# Fitting a nanobody to a charged face of 6-carboxy-5,6,7,8-tetrahydropterin synthase

A charged surface is well served by water, and a binder must compensate for the hydration it displaces. This site on bacterial 6-carboxy-5,6,7,8-tetrahydropterin synthase poses that problem with both signs of charge: glutamates, arginines and a lysine share a helix, flanked by polar loops and a strand with accessible backbone. All structures and binding outcomes here are computed, not measured.

Target sequence: MYEIMIETGFSASHQVKGYPGDCAQPHGHNWKVRVYVRADRTNSLGMVIDFRRLKEITCEFTEQLDHKSLNNLPPFDKENPTSENIAKWLYDNLKRKIDTEDYYLWAVEVFETETSRAFYSESE

Starting nanobody (VHH): QLQLVESGGGLVQAGGSLRLSCTASGSALAMGWFRQGPGKEREFVAYIGVSYGSTYYADSVKGRFTISRDNAKNTLYLQMNSLKSEDTAVYYCAAYDLSNSLRKVWGKGTRVTVSS

Structure prediction before any mutation:
Amino acid sequence: MYEIMIETGFSASHQVKGYPGDCAQPHGHNWKVRVYVRADRTNSLGMVIDFRRLKEITCEFTEQLDHKSLNNLPPFDKENPTSENIAKWLYDNLKRKIDTEDYYLWAVEVFETETSRAFYSESE
Amino acid sequence: QLQLVESGGGLVQAGGSLRLSCTASGSALAMGWFRQGPGKEREFVAYIGVSYGSTYYADSVKGRFTISRDNAKNTLYLQMNSLKSEDTAVYYCAAYDLSNSLRKVWGKGTRVTVSS
């Protein structure tokens, strides 16, 4: 079993509606995203997937979030754009682009701060 | 450090066309265009991956704008056709440095004004 990881990031604001206190107001973060891909075997070059390829695929989706008020983007116009929901959104979109018979998206992490992150994986 | 210089902004009549350019002084992982209209937040316009050429467009510009790159000149282009007054904005080139994908590097912007 092999696992690789890459990091990307984006800057966006969000509001968590229904939360008591100051966090219910719009505020911004520099979000960090980690993407984990797993495979049982490497390819003929000894790689799971090229890191540049994985970063390019990931940036396609993080660019859509960048410099946005996330509450204005579906589905976050109807669901709070929490770190958990952002991680799931990234996971679902990335899985459709990443998965092959040779390797698969295992998990996405979204860091709201350096010490606070959400982790999403479909199973196990 | 990667540096970006935009050009090609100006005044254009509605329905007209304009081509923006952005020259990079280093290697990028991916490049794109953002814009900021008067009183609005900066918004995504278009994206292109440098190595694999994947493109993505905001819905508001699909079919009207085309992003492309000249790899030999290390230059990003945005061809803007069928321009509308709502396209009036400062357009920013952005790129991820090849060695650092956590944050974008930004150009200073080029102004596009679409008159009716």

Numbering runs sequentially along each chain, without an antibody scheme. In the starting model, binder Tyr47, Tyr52 and Tyr56 lie along the target helix. Binder Tyr96 and Ser101 hydrogen-bond to the strand, while binder Lys104 pairs with target Glu63 and Asp66. Each design is made from the template, meaning the best design so far.

## 1. Y47R + G53N + L102P

Y47R + G53N + L102P is predicted to impair binding. In the template, binder Tyr47 hydrogen-bonds to the backbone of target Glu56 and lies against Cys59, Glu60 and Glu63. Binder Gly53 grazes target Glu56, and binder Leu102 covers target Glu7, Thr8 and Lys32. The design has no reliable pose, so disrupted helix and strand packing is only a plausible cause.

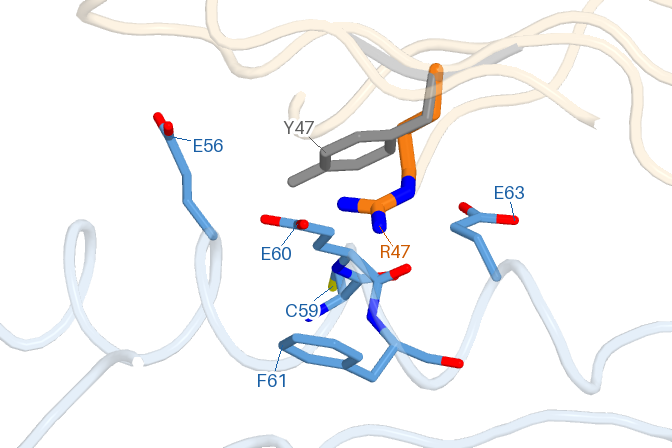
Y47R overlaid on the template pose near target Glu56, Cys59, Glu60 and Glu63, with the old side chain gray, the new one orange and target residues blue. Here and below, any dashes link polar atoms that lie close in one sampled model; the text goes by what most predictions agree on, which may be fewer bonds.

## 2. M31S

M31S underperforms in silico. Binder Met31 has no persistent target contact, and the serine design cannot be placed with confidence, so contacts do not explain the loss.

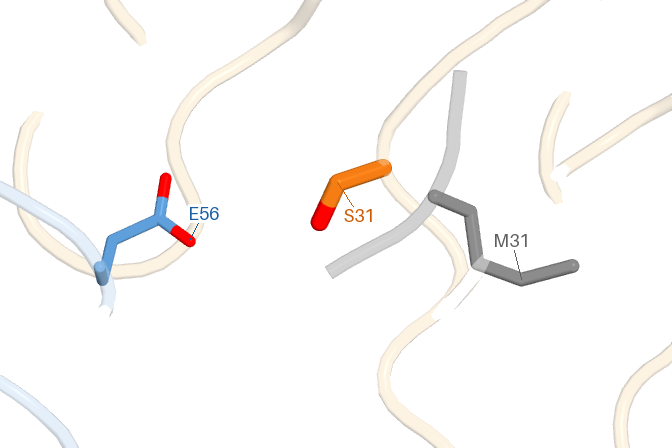
M31S, with target Glu56.

## 3. Y96F + R103Y

Y96F + R103Y is expected to reduce affinity. Binder Tyr96 touches target Cys59 and hydrogen-bonds to the Gly9 backbone, whereas binder Arg103 has no regular partner. Phenylalanine lacks the hydroxyl for that bond, which may matter, but the new pose is uncertain and the edits cannot be separated. The starting design remains the template.

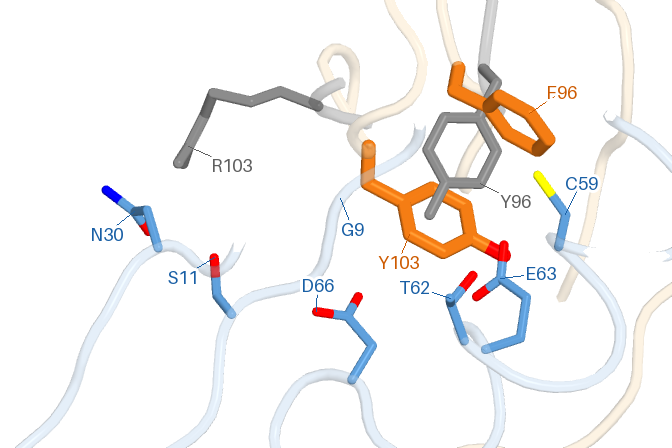
Y96F + R103Y overlaid on the template pose, near target Gly9, Cys59, Glu63 and Asp66.

## 4. D97E

D97E is predicted to improve binding and becomes the template. Neither acid at binder position 97 steadily touches the target. Hydrogen bonds appear elsewhere, from binder Glu41 to target Asn72 and from binder Ser54 to target Arg53. The extra methylene may act indirectly by adjusting how the binder sits.

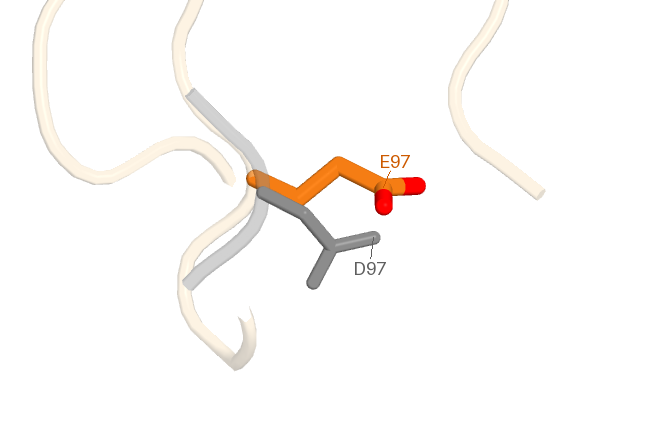
D97E, with no target residue near enough to draw.

## 5. Y47K + Y96N + L98S

The Y47K + Y96N + L98S design is predicted to bind far more weakly. It gives up both binder rings that rest on target Cys59 and Glu63, along with the leucine against target Arg52. No dependable pose emerges. A flexible lysine and two short polar residues probably cannot replace that packing or the tyrosines' bonds to target backbone.

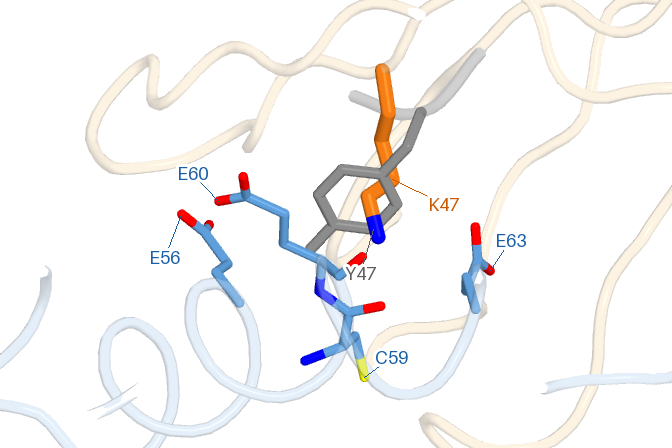
Y47K, with target Glu56, Cys59, Glu60 and Glu63.

## 6. S101T + L102N + K104W

S101T + L102N + K104W underperforms badly in silico. In the template, binder Ser101 bonds to the backbone of target Glu7, binder Leu102 covers the target strands, and binder Lys104 bridges target Glu63 and Asp66. Asparagine offers less nonpolar surface than leucine, and tryptophan cannot form salt bridges. Either could contribute, though the design's placement is too uncertain to tell.

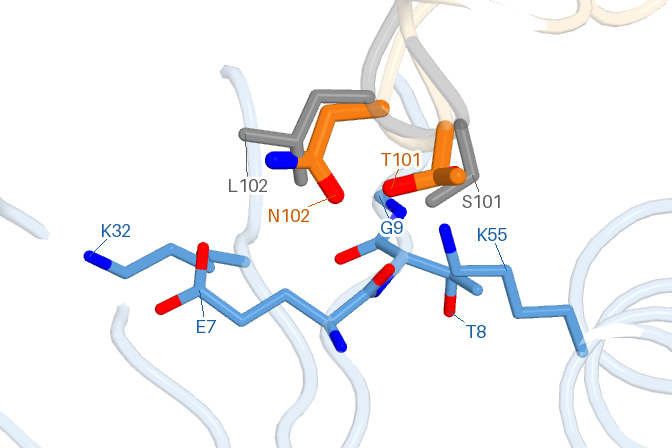
L102N + S101T overlaid on the template pose, with target Glu7, Thr8, Gly9, Lys32 and Lys55.

## 7. Y96R + S99E

Y96R + S99E is expected to enhance affinity greatly, and both edits enter the template. Binder Arg96 keeps the tyrosine's hydrogen bond to the target Gly9 backbone, leaves target Cys59, and adds a salt bridge to target Glu63. Guanidinium seems well suited to serving a backbone carbonyl and a carboxylate together. Binder position 99 has no lasting contact before or after, and the hydrogen bonds gained in design 4 disappear.

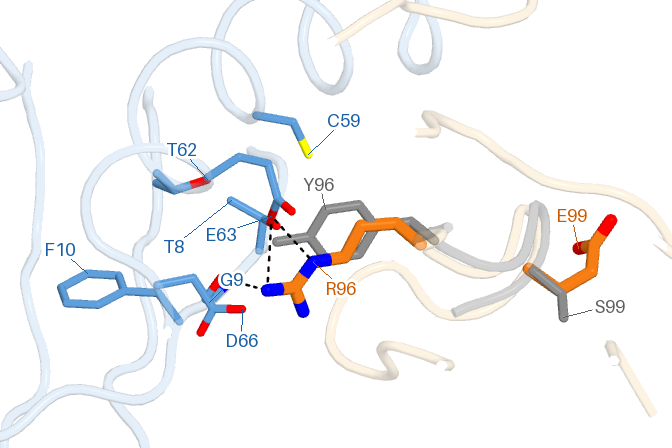
Y96R + S99E, with target Gly9, Cys59, Glu63 and Asp66.

## 8. A28T

A28T is predicted to leave binding about the same and is not kept. Neither alanine nor threonine engages the target from this binder position, so the added hydroxyl has no evident role.

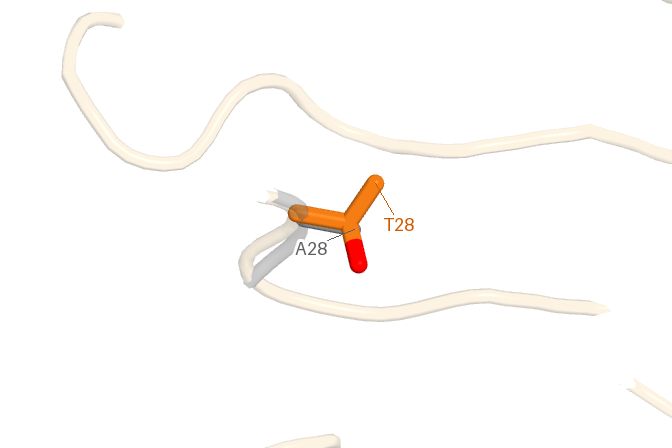
A28T, with no target residue within drawing range.

## 9. L29F

L29F is predicted to impair binding severely. Binder Phe29 retains leucine's contacts with target Arg52 and Lys55 and also reaches Glu56. Some new packing forms elsewhere, but binder Arg42 leaves target His67, binder Leu98 leaves target Arg52, and binder Tyr56 loses its hydrogen bond to target Gln64. The bulkier ring appears to gain local contact at the expense of the wider fit.

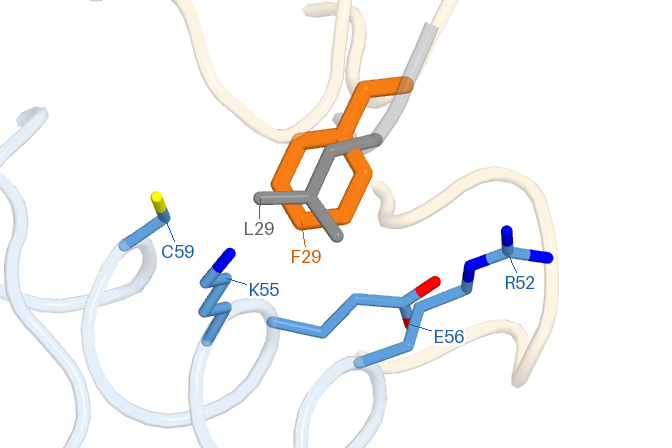
L29F, with target Arg52, Lys55, Glu56 and Cys59.

## 10. Y52F

Y52F roughly matches the template in silico. Removing the hydroxyl removes a hydrogen bond to target Asp50. Binder Phe52 still rests on target Arg53 and Glu56, keeps its backbone bond to Glu56, and now touches Arg52. The hydroxyl therefore looks dispensable, although the template retains tyrosine.

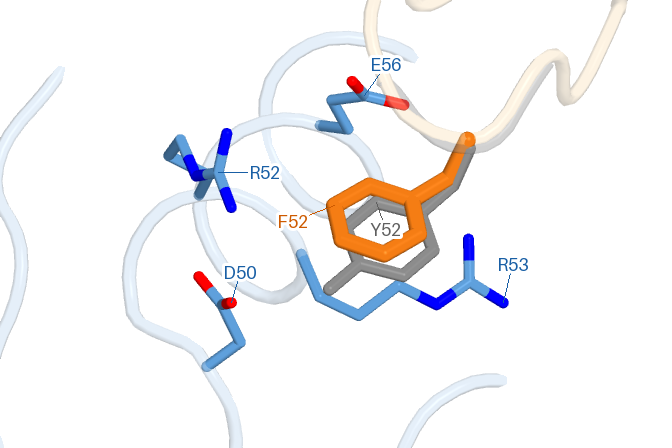
Y52F, with target Asp50, Arg52, Arg53 and Glu56.

## 11. S51R

S51R is expected to have little effect on affinity and is not adopted. The bond from this binder position to target Glu56 uses the binder's backbone and survives. The new arginine lies against target Arg52, where added packing may be offset by repulsion between positive charges.

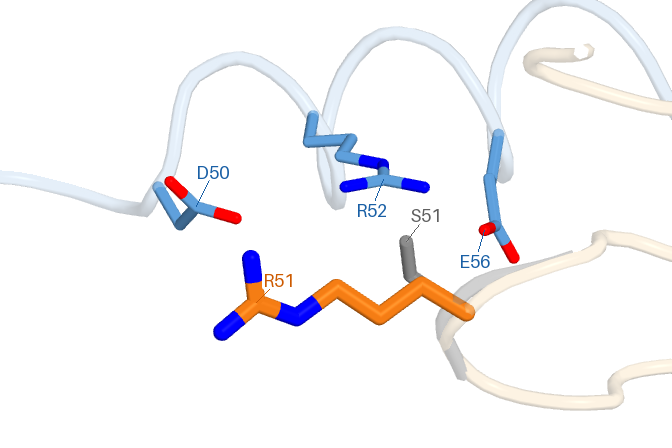
S51R, with target Asp50, Arg52 and Glu56.

## 12. A28V + E97D + E99S

A28V + E97D + E99S is predicted to bind about as well as the template, which stays. None of these positions holds a target contact, though binder Ser54 regains its bond to target Arg53 and binder Arg96 now touches target Cys59. Reverting both glutamates at no apparent cost points to Arg96 as the main source of the gain in design 7.

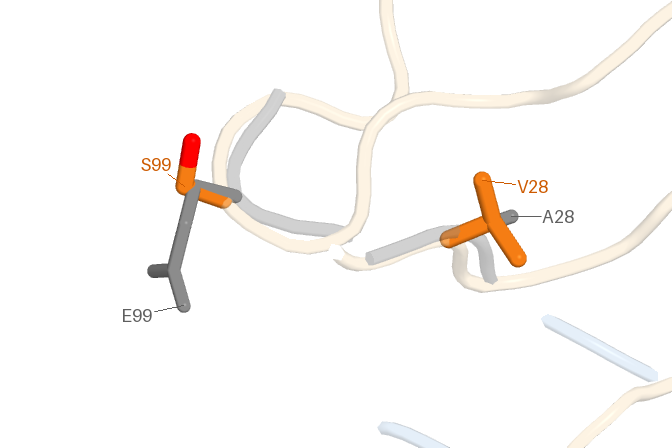
E99S + A28V, with no target residue close enough to show.

## 13. Y47N + K104Y

Y47N + K104Y is expected to reduce affinity sharply. Binder Asn47 bonds to the target Glu63 backbone but loses the ring's broad contact with the helix. Binder Tyr104 hydrogen-bonds to target Glu63 and Asp66, where lysine makes salt bridges. The binder shifts, losing some contacts with the target loop at His67 and Ser69. Neutral hydrogen bonds seem a poor exchange for aromatic packing and charge pairing.

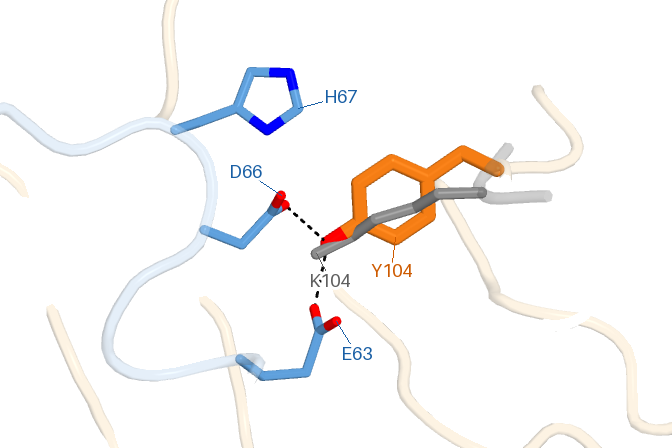
K104Y, with target Glu63, Asp66 and His67.

## 14. Y56K + L98I

Y56K + L98I leaves predicted binding essentially unchanged, and neither edit is kept. Binder Lys56 still lies along target Glu60 and Gln64, though without tyrosine's hydrogen bond to Gln64. Binder Ile98 takes over leucine's contact with target Arg52. Preserving the packing appears sufficient here.

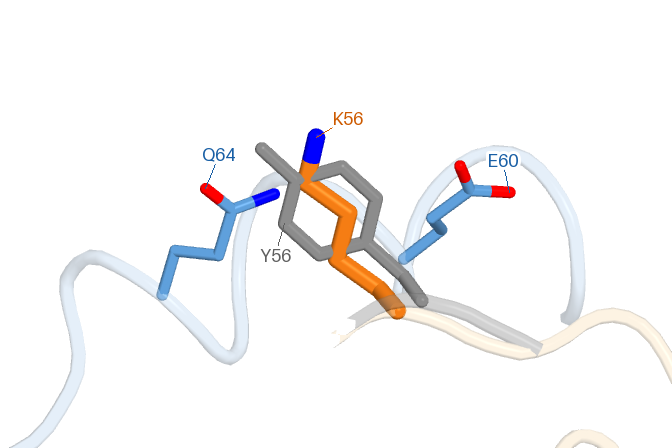
Y56K, with target Glu60 and Gln64.

## 15. G49R + R96Q

With G49R + R96Q, the nanobody is predicted to bind much more weakly. Neutral glutamine cannot reproduce the salt bridge from binder Arg96 to target Glu63. Binder Gly49 only brushes target Glu56, and there may be no room for arginine. Without a credible pose, both explanations remain open.

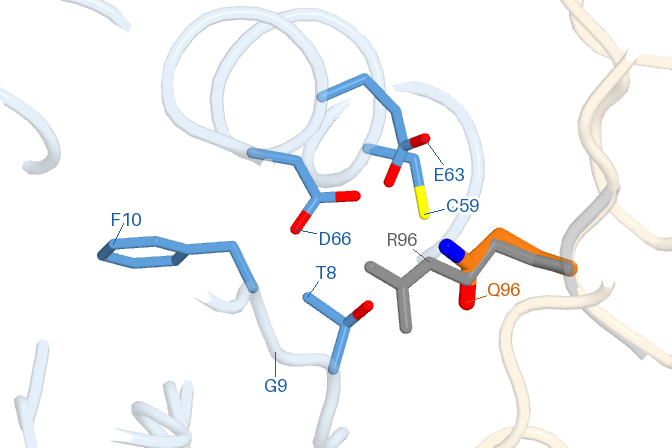
R96Q overlaid on the template pose, near target Gly9, Cys59, Glu63 and Asp66.

## 16. R96Y + E99R + R103K

R96Y + E99R + R103K underperforms by a wide margin in silico. Binder Tyr96 keeps the bond to target Gly9, adds one to Thr62 and rests on Cys59 and Glu63, but the salt bridge is gone. Binder positions 99 and 103 remain without stable partners. Lost charge at position 96 is the likeliest cause, although the other edits could act indirectly.

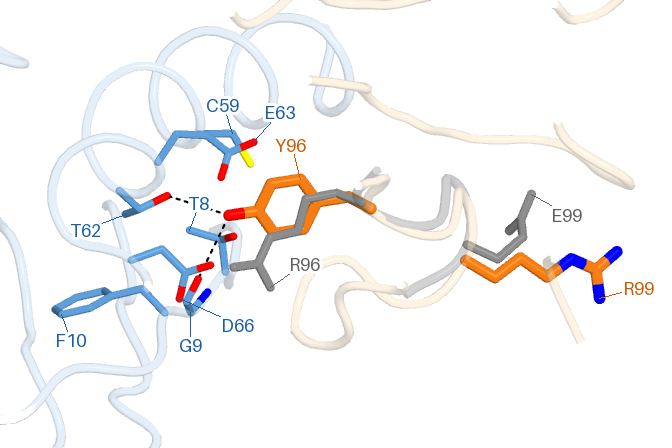
R96Y + E99R, with target Gly9, Cys59, Thr62 and Glu63.

## 17. Y52W + S101L

Y52W + S101L is expected to leave affinity much as it is, so the template stands. Binder Trp52 trades the hydrogen bond to target Asp50 for packing against Asp50 and Arg52. Binder Leu101 loses serine's bonds to target Glu7 and Thr8 but touches Thr8 and Lys55. Those bonds may contribute little, or the extra surface may compensate.

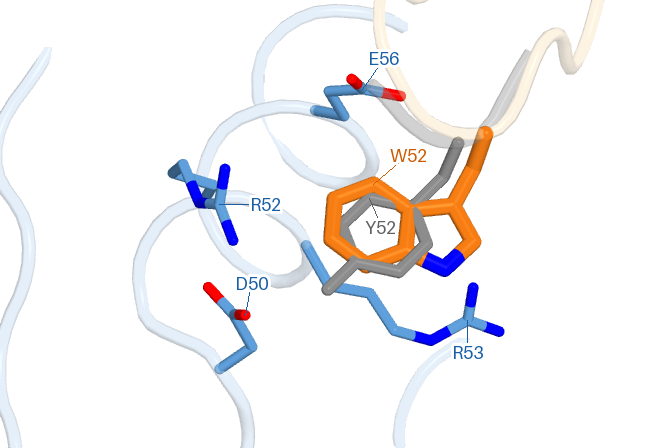
Y52W, with target Asp50, Arg52, Arg53 and Glu56.

## 18. G49D + S54T + L98G

G49D + S54T + L98G is predicted to impair binding greatly. In the template, binder Gly49 and Ser54 skim target Glu56, and binder Leu98 meets target Arg52. Aspartate could crowd or repel target Glu56, while glycine at position 98 could loosen the binder loop. The pose is unresolved, leaving these as inferences.

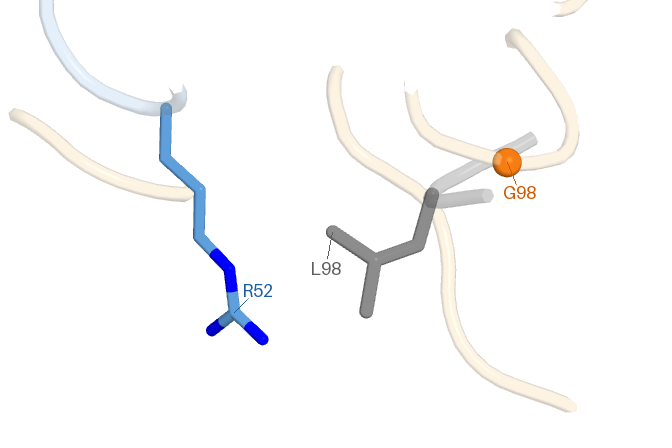
L98G overlaid on the template pose, with target Arg52.

## 19. A30S + M31S + L98E

A30S + M31S + L98E outperforms the template in silico and replaces it. None of the new side chains steadily touches the target. Binder positions 29 and 98 release target Arg52, position 29 also leaves target Lys55, and binder Tyr47 loses its bond to the target Glu56 backbone.

In exchange, binder Ser51 meets target Arg52, binder Ser54 bonds through its backbone to target Glu56, and binder Glu41 bonds to target Asn72. The benefit probably comes from this redistribution and cannot be assigned to one edit. M31S alone is unfavorable in design 2, so its effect either depends on context or is outweighed here.

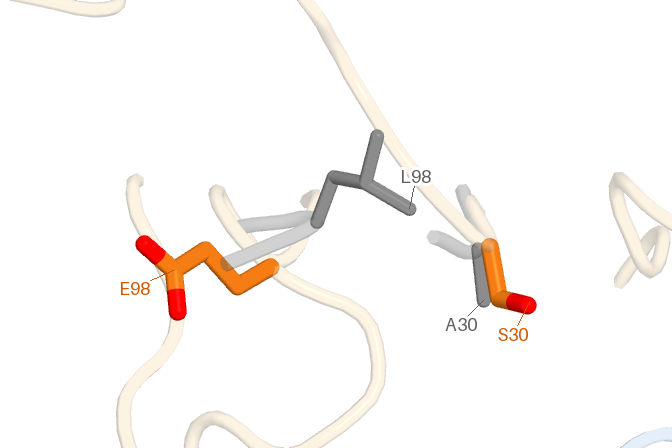
L98E + A30S, with the old binder overlaid on the new pose and no target residue near enough to draw.

## The resulting nanobody

Design 19 is the best overall and is predicted to bind far more tightly than the start. It carries A30S + M31S + Y96R + D97E + L98E + S99E, and its interface is modelled with moderate confidence.

Final sequence: QLQLVESGGGLVQAGGSLRLSCTASGSALSSGWFRQGPGKEREFVAYIGVSYGSTYYADSVKGRFTISRDNAKNTLYLQMNSLKSEDTAVYYCAAREEENSLRKVWGKGTRVTVSS

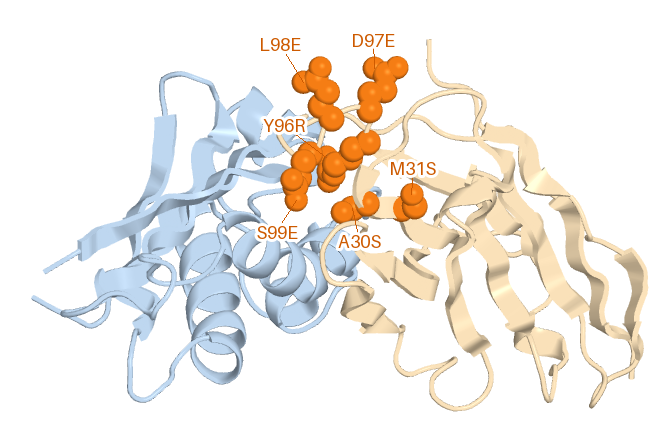
The final complex, with the target pale blue, the binder pale orange and side chains that differ from the start as orange spheres.

## What this target wants

The predictions favor positive charge facing target Glu63 and Asp66. The best-supported choice is binder Arg96, which pairs with target Glu63 while bonding to the Gly9 backbone. Binder Lys104 engages both acids, and both designs that replace it fare much worse, though each carries other edits.

Around those charges, the models favor an aromatic ring at binder position 47 against target Cys59 and Glu63, and a nonpolar residue such as leucine at 102 against target Thr8 and Lys32. That evidence also comes from combined edits. Binder position 52 accepts tyrosine, phenylalanine or tryptophan over target Arg53 and Glu56, and binder positions 51, 56 and 101 tolerate some change. Binder Glu41, Arg42 and Trp106 contact the target's His67 to Asn72 stretch, but are untested.

The predictions disfavor phenylalanine at binder position 29 and designs that remove the charge at 96 or 104. They also suggest keeping binder Gly49, since both designs with a charged residue there fare poorly. Added contacts alone are no guide: the favored designs preserve charge pairing and the fit across the whole site.